Biochemist: What is the target, and where does the binder sit?

Structural biologist: It is a dehydrogenase E1 component domain-containing protein from Pentapetalae plants. The site is a largely hydrophobic helical surface with adjoining loops and strand residues. Every structure and binding effect here is computed, not measured.

Biochemist: The target sequence is: MYTGMVTLQVLDTVFYEAQRQGRISFYVTTIGEEAINIASAAALTMDDLVFPQYREPGVLLWRGFTLQEFANQCFGNKADYGKGRQMPIHYGSNKLNYFTVSSTIATQLPPAVGAAYSLKMDKQDACAVTYFGDGGSSEGDFHAALNFAAVMEAPVIFICRNNGWAISTPTSDQFRSDGVAIRGQAYGVKSIRVDGNDALAMYNTVRAAREMAIGEQKPVLIEAMTYRVGHHSTSDDSTKYRPANEIEWWRMQKDPVNRLRKWIERNGWWSSEAESELRIDVRKQQEKLLRETIERHPRDYPEDVPL

Our starting reference, a 64-residue minibinder, is: MIITEEELKTKEGRQKFVDNIISYMEDFADKQGEQQKEKFLKIYKKFQEHGKEWIKEILEFIKS

Predicted complex (target, then binder):
Amino acid sequence: MYTGMVTLQVLDTVFYEAQRQGRISFYVTTIGEEAINIASAAALTMDDLVFPQYREPGVLLWRGFTLQEFANQCFGNKADYGKGRQMPIHYGSNKLNYFTVSSTIATQLPPAVGAAYSLKMDKQDACAVTYFGDGGSSEGDFHAALNFAAVMEAPVIFICRNNGWAISTPTSDQFRSDGVAIRGQAYGVKSIRVDGNDALAMYNTVRAAREMAIGEQKPVLIEAMTYRVGHHSTSDDSTKYRPANEIEWWRMQKDPVNRLRKWIERNGWWSSEAESELRIDVRKQQEKLLRETIERHPRDYPEDVPL
Amino acid sequence: MIITEEELKTKEGRQKFVDNIISYMEDFADKQGEQQKEKFLKIYKKFQEHGKEWIKEILEFIKS
């Protein structure tokens, strides 16, 4: 798990910098949510169907999506559209059971229920897993999906990333209930709130939810509490609507990568030398692959401005 | 859409419920890339078949 979380963090840094330099048109980071991404994926099997939003590239990474494939996705998406309107992060992987999602919030949720019901009726030892942000919990498709799942008794896991913001709207302005988990109770859906920045808690919670969803043929709602440390996207400046000291506090106190690192170092399973070697190797490899991919498709990128 | 418990006890109510899910799945399929669309359409067809069986459960319940 830890090496996957670091790899995801380094990958995000490389692509974020490439976008800032104008080398790719758009990017969305998962900074602060690495535990939700990697730990949830580790608790699943390859047969489980994933219905993502757009902040779950760590699931792809865990399932075997390569650094070259990430580079191709960020660049190939722009080339496929010809007009630069589709985001680089919109590709799915048929091989990895990871479905492509549009930018429209929550539209993946009802289809995930339908897929889960089909798995149930085919007697597969698998579930559907769908991800959404706390902003998605205010959408009509969320309410429809919970109702569909409860009525059909579908083995679907809903993972809500409650990161405190939907773009520029704080959670306190989005709804009046105490979080998202309590809403599952209104539909008779088993619901749990977990520390999304605790990779071990995330793993154990998602693993238990999977066993319950498949074994009891029931939906499960997980509210993973976290904080979006980075901007919403490369076109966003979150300091315009969030206090910088709030962002710094979460970074210093709650960073899931640092929390897991401290635990594995205390157990003698990791060192500062291993940490540096991993980060340098991943960064070098990803930068090389991204650069080579862009050079093969040199369109619509401005010439670099001298530093 | 919310469906009442009484509507779920009728063939018409269950058909409406299944048709709502089908509509969401159709819209989702149209947003997929070519390979993912083909895979999802297989899941979609299985849902249609199983949805028919779920509606038939009402008929067996009524006969008992």

The first trial is Phe17Arg/Gln36Tyr/Phe40Leu. Binder Phe17 contacts target Phe148, Val151 and Met152, Gln36 hydrogen-bonds to Gly92's backbone, and Phe40 meets Phe51, Phe99 and Pro111. Does it help, hurt or do nothing?

Structural biologist: It is predicted to hurt badly, leaving no reliable binding position. A charge against hydrophobic residues could be costly, though the edits can't be separated.

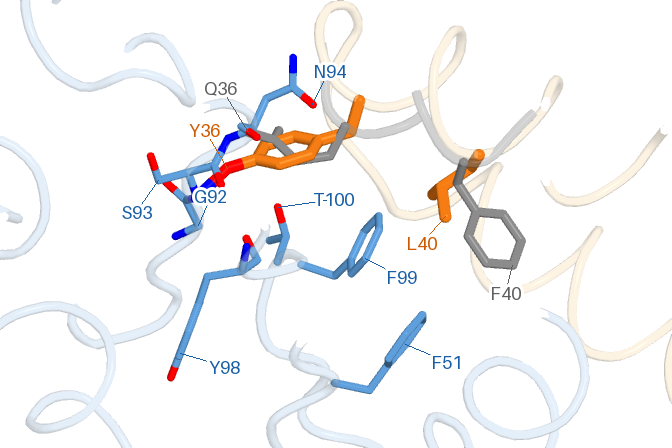
Gln36Tyr and Phe40Leu near target Phe51, Gly92 and Phe99, with old side chains gray, new ones orange and target residues blue. Only one of the repeated predictions is pictured each time, with dashes for its possible hydrogen bonds; the discussion ignores those that don't recur across predictions.

Biochemist: In Lys39Ser/Phe40Leu, the same Phe40 edit joins one at Lys39, which hydrogen-bonds to target Asn94 and Asn97 and touches Phe99. True or false: it is predicted to bind less tightly than the reference?

Structural biologist: True, by prediction, and its placement is uncertain. Serine probably lacks lysine's reach, and leucine may underfill the aromatic patch.

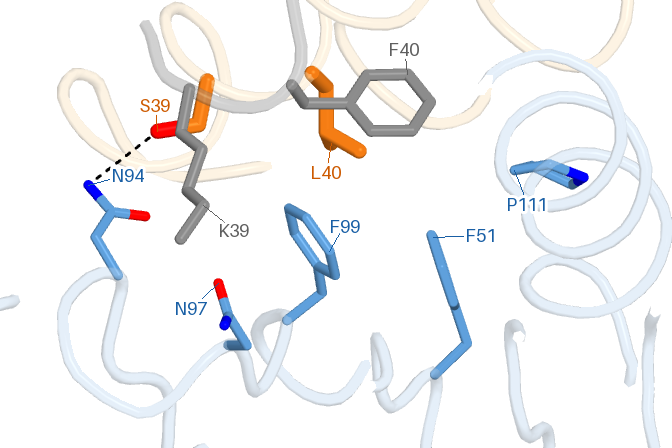
Lys39Ser and Phe40Leu near target Phe51, Asn94, Asn97 and Phe99.

Biochemist: Phe17Met/Ile21Val/Phe40Asn changes both phenylalanines and Ile21, which lies against target Phe148. Is computed binding diminished?

Structural biologist: Yes, greatly, in the prediction, with no dependable docking. Polar asparagine seems ill suited to Phe40's nonpolar surroundings, but all three edits may contribute.

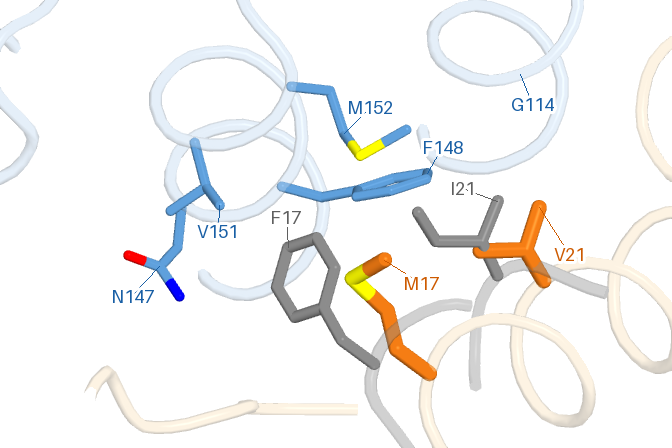
Phe17Met and Ile21Val near target Phe148, Val151 and Met152.

Biochemist: Binder Leu8 touches target Val151, while Tyr24 contacts Pro110 and Phe148 and hydrogen-bonds to Asp141. Would Leu8Trp/Tyr24Glu be expected to raise or lower binding?

Structural biologist: It is predicted to lower it sharply; the model finds no convincing arrangement. Glutamate would remove the ring and put a like charge beside Asp141, and tryptophan may crowd its neighbors.

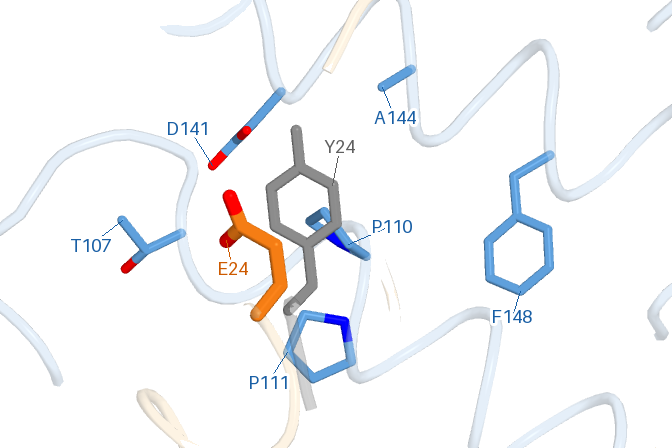
Tyr24Glu near target Pro110, Asp141 and Phe148.

Biochemist: Met1Leu/Tyr24Gln revisits that tyrosine and changes Met1, whose backbone hydrogen-bonds to target Asn147. Weaker or stronger?

Structural biologist: Weaker, as computed, and again not reliably placed. Leucine retains the backbone groups, so I suspect the missing ring, which even an uncharged hydrogen-bonding side chain may not replace.

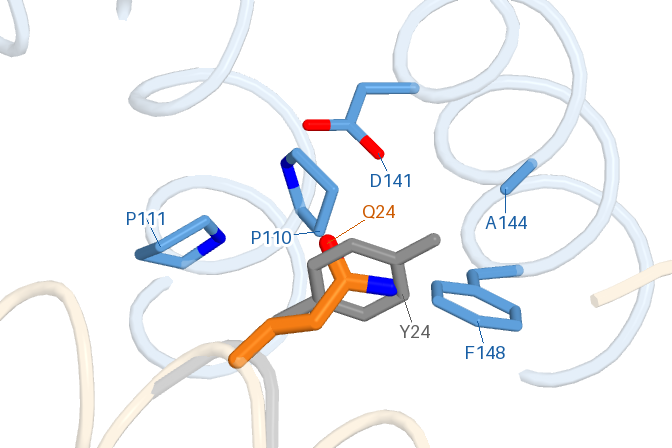
Tyr24Gln near target Pro110, Asp141 and Phe148.

Biochemist: Leu8Gln/Ile21Val/Tyr24Phe alters the residues facing target Val151, Phe148 and Asp141. Is modelled binding preserved?

Structural biologist: No, predicted binding is reduced. Gln8 and Val21 keep their partners, and Phe24 retains the ring contacts and adds Pro111, but the Asp141 hydrogen bond disappears. That suggests the hydroxyl is useful, although the other edits could share the cost.

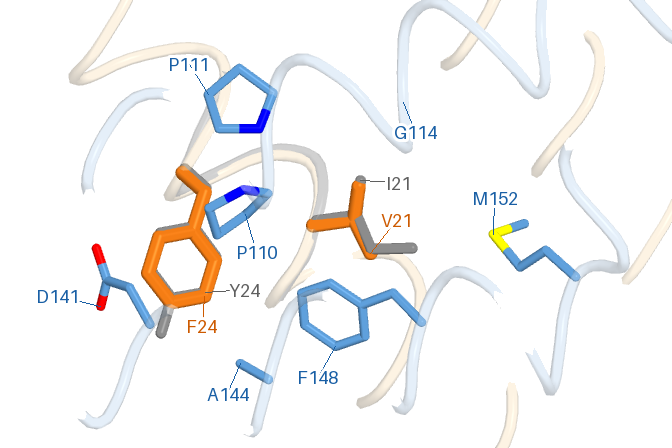
Tyr24Phe and Ile21Val near target Pro110, Asp141 and Phe148.

Biochemist: Binder Asn20 touches target Phe148; His50 contacts Tyr117 and Met121 and hydrogen-bonds to Asp122. How do you rate Asn20Ala/His50Tyr?

Structural biologist: It is predicted to help and becomes the reference. Ala20 still touches Phe148, while Tyr50 keeps histidine's partners and adds Ser118. The larger ring may cover this helix better, and alanine may suit both its own helix and a nonpolar neighbor.

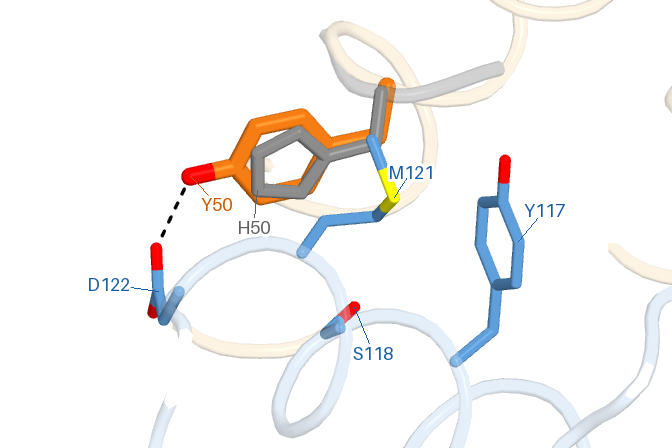
His50Tyr near target Tyr117, Ser118, Met121 and Asp122.

Biochemist: Binder Phe28 nestles among target Phe51, Phe99, Gln108 and Pro111, and Gln36 now rests against Gly92. True or false: Phe28Ala/Gln36Lys is expected to bind less tightly?

Structural biologist: True; the predicted loss is large, and the docking is uncertain. Alanine probably leaves a hollow where the ring sat, though lysine's share is unknown.

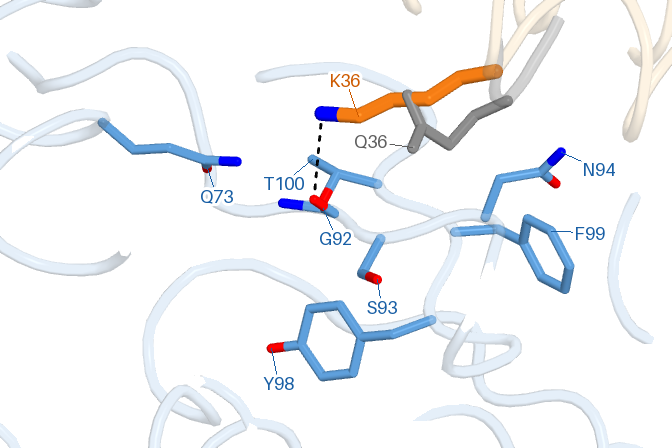
Gln36Lys near target Gly92, Asn94, Tyr98 and Phe99.

Biochemist: Phe28Leu/Phe47Tyr changes that ring and also Phe47, which contacts target Gly114, Tyr117 and Met152, with a backbone hydrogen bond to Ser118. Is predicted binding diminished?

Structural biologist: Yes, severely, according to the model, which cannot place it with confidence. Both swaps look mild, but leucine lacks a flat aromatic face, and tyrosine's hydroxyl may not fit.

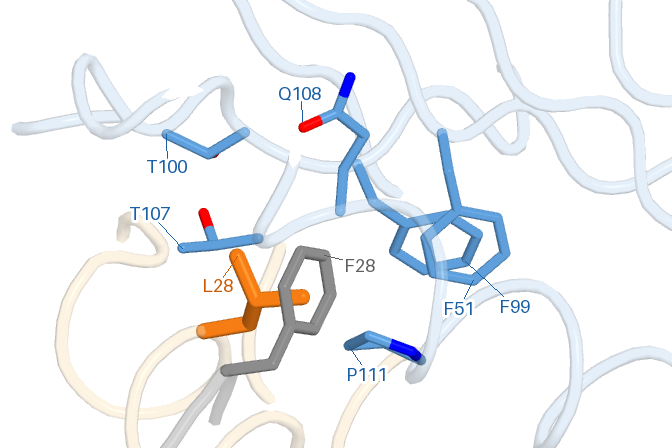
Phe28Leu near target Phe51, Phe99, Gln108 and Pro111.

Biochemist: Lys46Arg/Phe47Gly changes Phe47 along with Lys46, which forms a salt bridge with target Asp122. Would it be expected to raise or lower binding?

Structural biologist: Lower it greatly, the prediction says, with no trustworthy complex. Arginine keeps the charge, so glycine is the likelier cause: it removes the ring and tends to loosen helices.

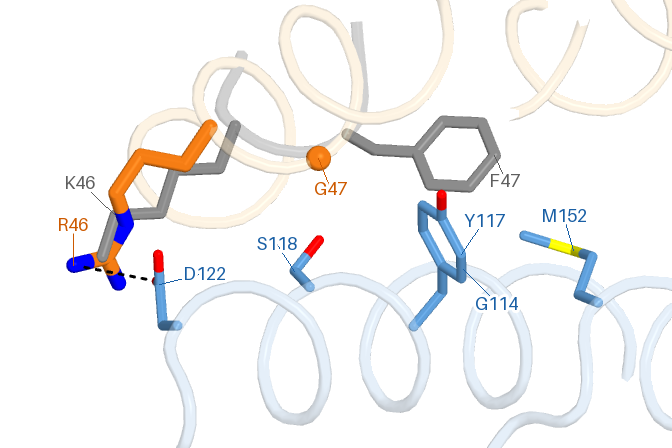
Lys46Arg and Phe47Gly near target Gly114, Tyr117 and Asp122.

Biochemist: Binder Gln32 touches target Phe99 and hydrogen-bonds to Thr100's backbone and side chain; Lys39 still bonds to Asn94 and Asn97. Is Gln32Arg/Lys39Leu weaker or stronger?

Structural biologist: Much weaker in the prediction, without a settled position. Leucine's side chain cannot hydrogen-bond, and arginine's cannot accept a bond as glutamine's does, so both loop attachments may suffer.

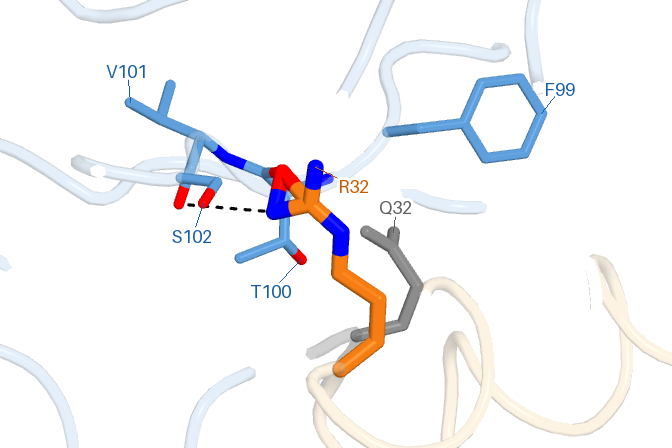
Gln32Arg near target Phe99, Thr100 and Ser102.

Biochemist: In Phe17Leu/Gln35Glu, the old phenylalanine contacts target Phe148, Val151 and Met152, while the glutamine only grazes Asn94. Is computed binding preserved?

Structural biologist: Preserved and improved, the model says, so both edits enter the reference. Leu17 keeps all three partners, and Glu35 remains peripheral. Binder Met1 loses its contacts, while Ile2 reaches target His143 and Ile3's backbone bonds to Asn147. Position 17 apparently needs no ring, but the source of the gain is unclear.

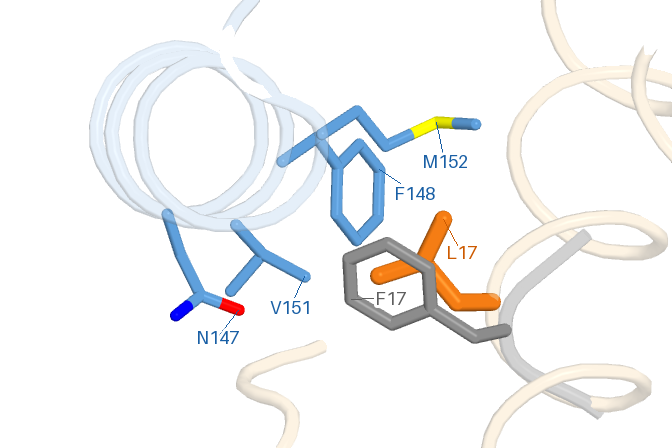
Phe17Leu near target Phe148, Val151 and Met152.

Biochemist: Ile3Thr/Trp54Thr changes that isoleucine and Trp54, which lies against target Tyr117, Val151 and Met152. Helpful, harmful or neutral?

Structural biologist: It is predicted to be very harmful. Thr3 hardly reaches Asn147, and Thr54 hydrogen-bonds to Tyr117 but loses the hydrophobic contacts. Binder Ile2 and Tyr50 lose contacts too. One new hydrogen bond probably cannot repay so much lost packing.

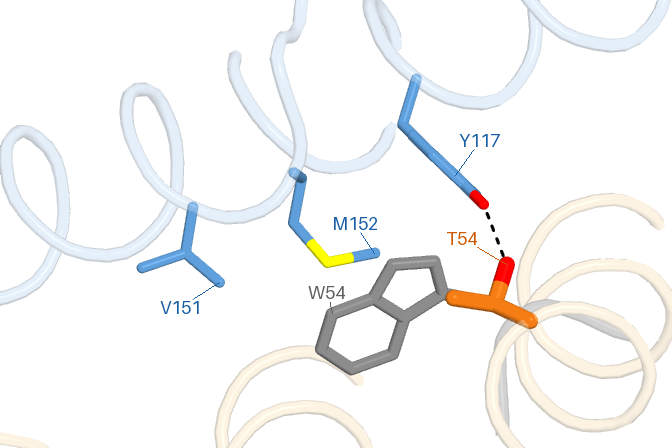
Trp54Thr near target Tyr117, Val151 and Met152.

Biochemist: In Leu8Val/Ile22Leu/Glu49Lys, only Leu8 has a consistent target partner, Val151. True or false: this is expected to bind less tightly?

Structural biologist: False; it is predicted to bind more tightly and becomes the reference. Val8 still touches Val151, and the other two stay off the interface. Binder Gln36 gains contact with target Asn94 and a bond to Tyr98's backbone, while Trp54 loses Tyr117. The edited residues' own contacts don't explain the gain.

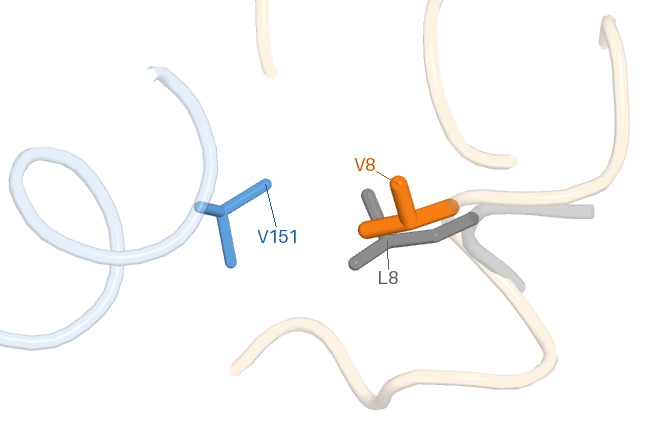
Leu8Val beside target Val151.

Biochemist: Neither residue changed in Lys11Val/Ile58Ala makes a lasting target contact. Is modelled binding diminished?

Structural biologist: No, predicted binding is about the same, and the reference stands. Binder Trp54 regains target Tyr117, but neither new residue engages the target, which may explain the small effect.

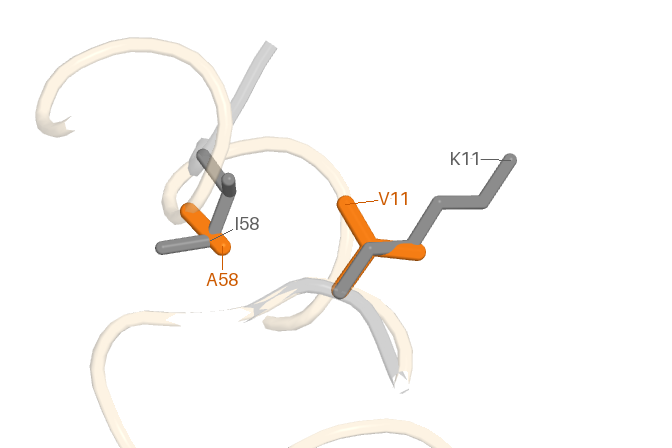
Lys11Val and Ile58Ala, with no target residue close enough to draw.

Biochemist: Binder Gly33 just brushes target Thr100, and Phe47 still meets Gly114, Tyr117, Ser118 and Met152. Would Gly33Ile/Phe47Glu be expected to raise or lower binding?

Structural biologist: It is computed to lower it substantially, leaving no credible placement. Glutamate would put a charge into a largely nonpolar spot, and isoleucine may strain the binder's loop.

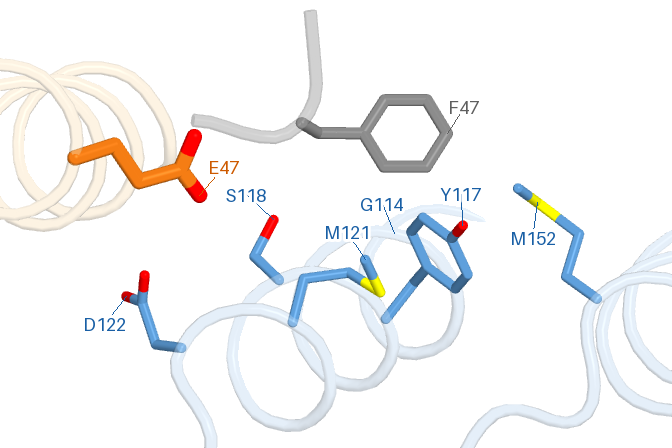
Phe47Glu, laid onto the earlier design's pose, near target Gly114, Tyr117 and Met152.

Biochemist: Which design comes out best?

Structural biologist: The one carrying Leu8Val/Phe17Leu/Asn20Ala/Ile22Leu/Gln35Glu/Glu49Lys/His50Tyr. It is predicted to bind far better than the start, with a confidently modelled interface.

Its sequence is: MIITEEEVKTKEGRQKLVDAILSYMEDFADKQGEEQKEKFLKIYKKFQKYGKEWIKEILEFIKS

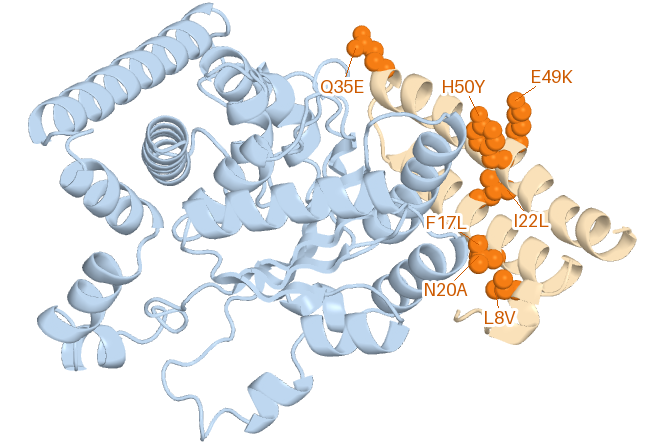
The whole final complex, with the target pale blue, the binder pale orange and side chains that differ from the start as orange spheres.

Biochemist: So what does this target want from a binder?

Structural biologist: The predictions favor an aromatic core: binder Phe28 and Phe40 against target Phe51, Phe99 and Pro111, and Phe47 over Gly114 and Tyr117. Binder Tyr24 and Tyr50 combine ring packing with hydrogen bonds to target Asp141 and Asp122, respectively. The target's Phe148, Val151 and Met152 patch suits hydrophobic side chains, with Trp54 large and Val8, Leu17, Ala20 and Ile21 smaller.

Around the edge, they favor long polar side chains: binder Gln32, Gln36 and Lys39 for the target loop from Gly92 to Thr100, and Lys46 for Asp122. They argue against shrinking the core rings, putting charges on the hydrophobic surface or removing those hydrogen bonds. Because every trial combines edits, each single-position preference remains an inference.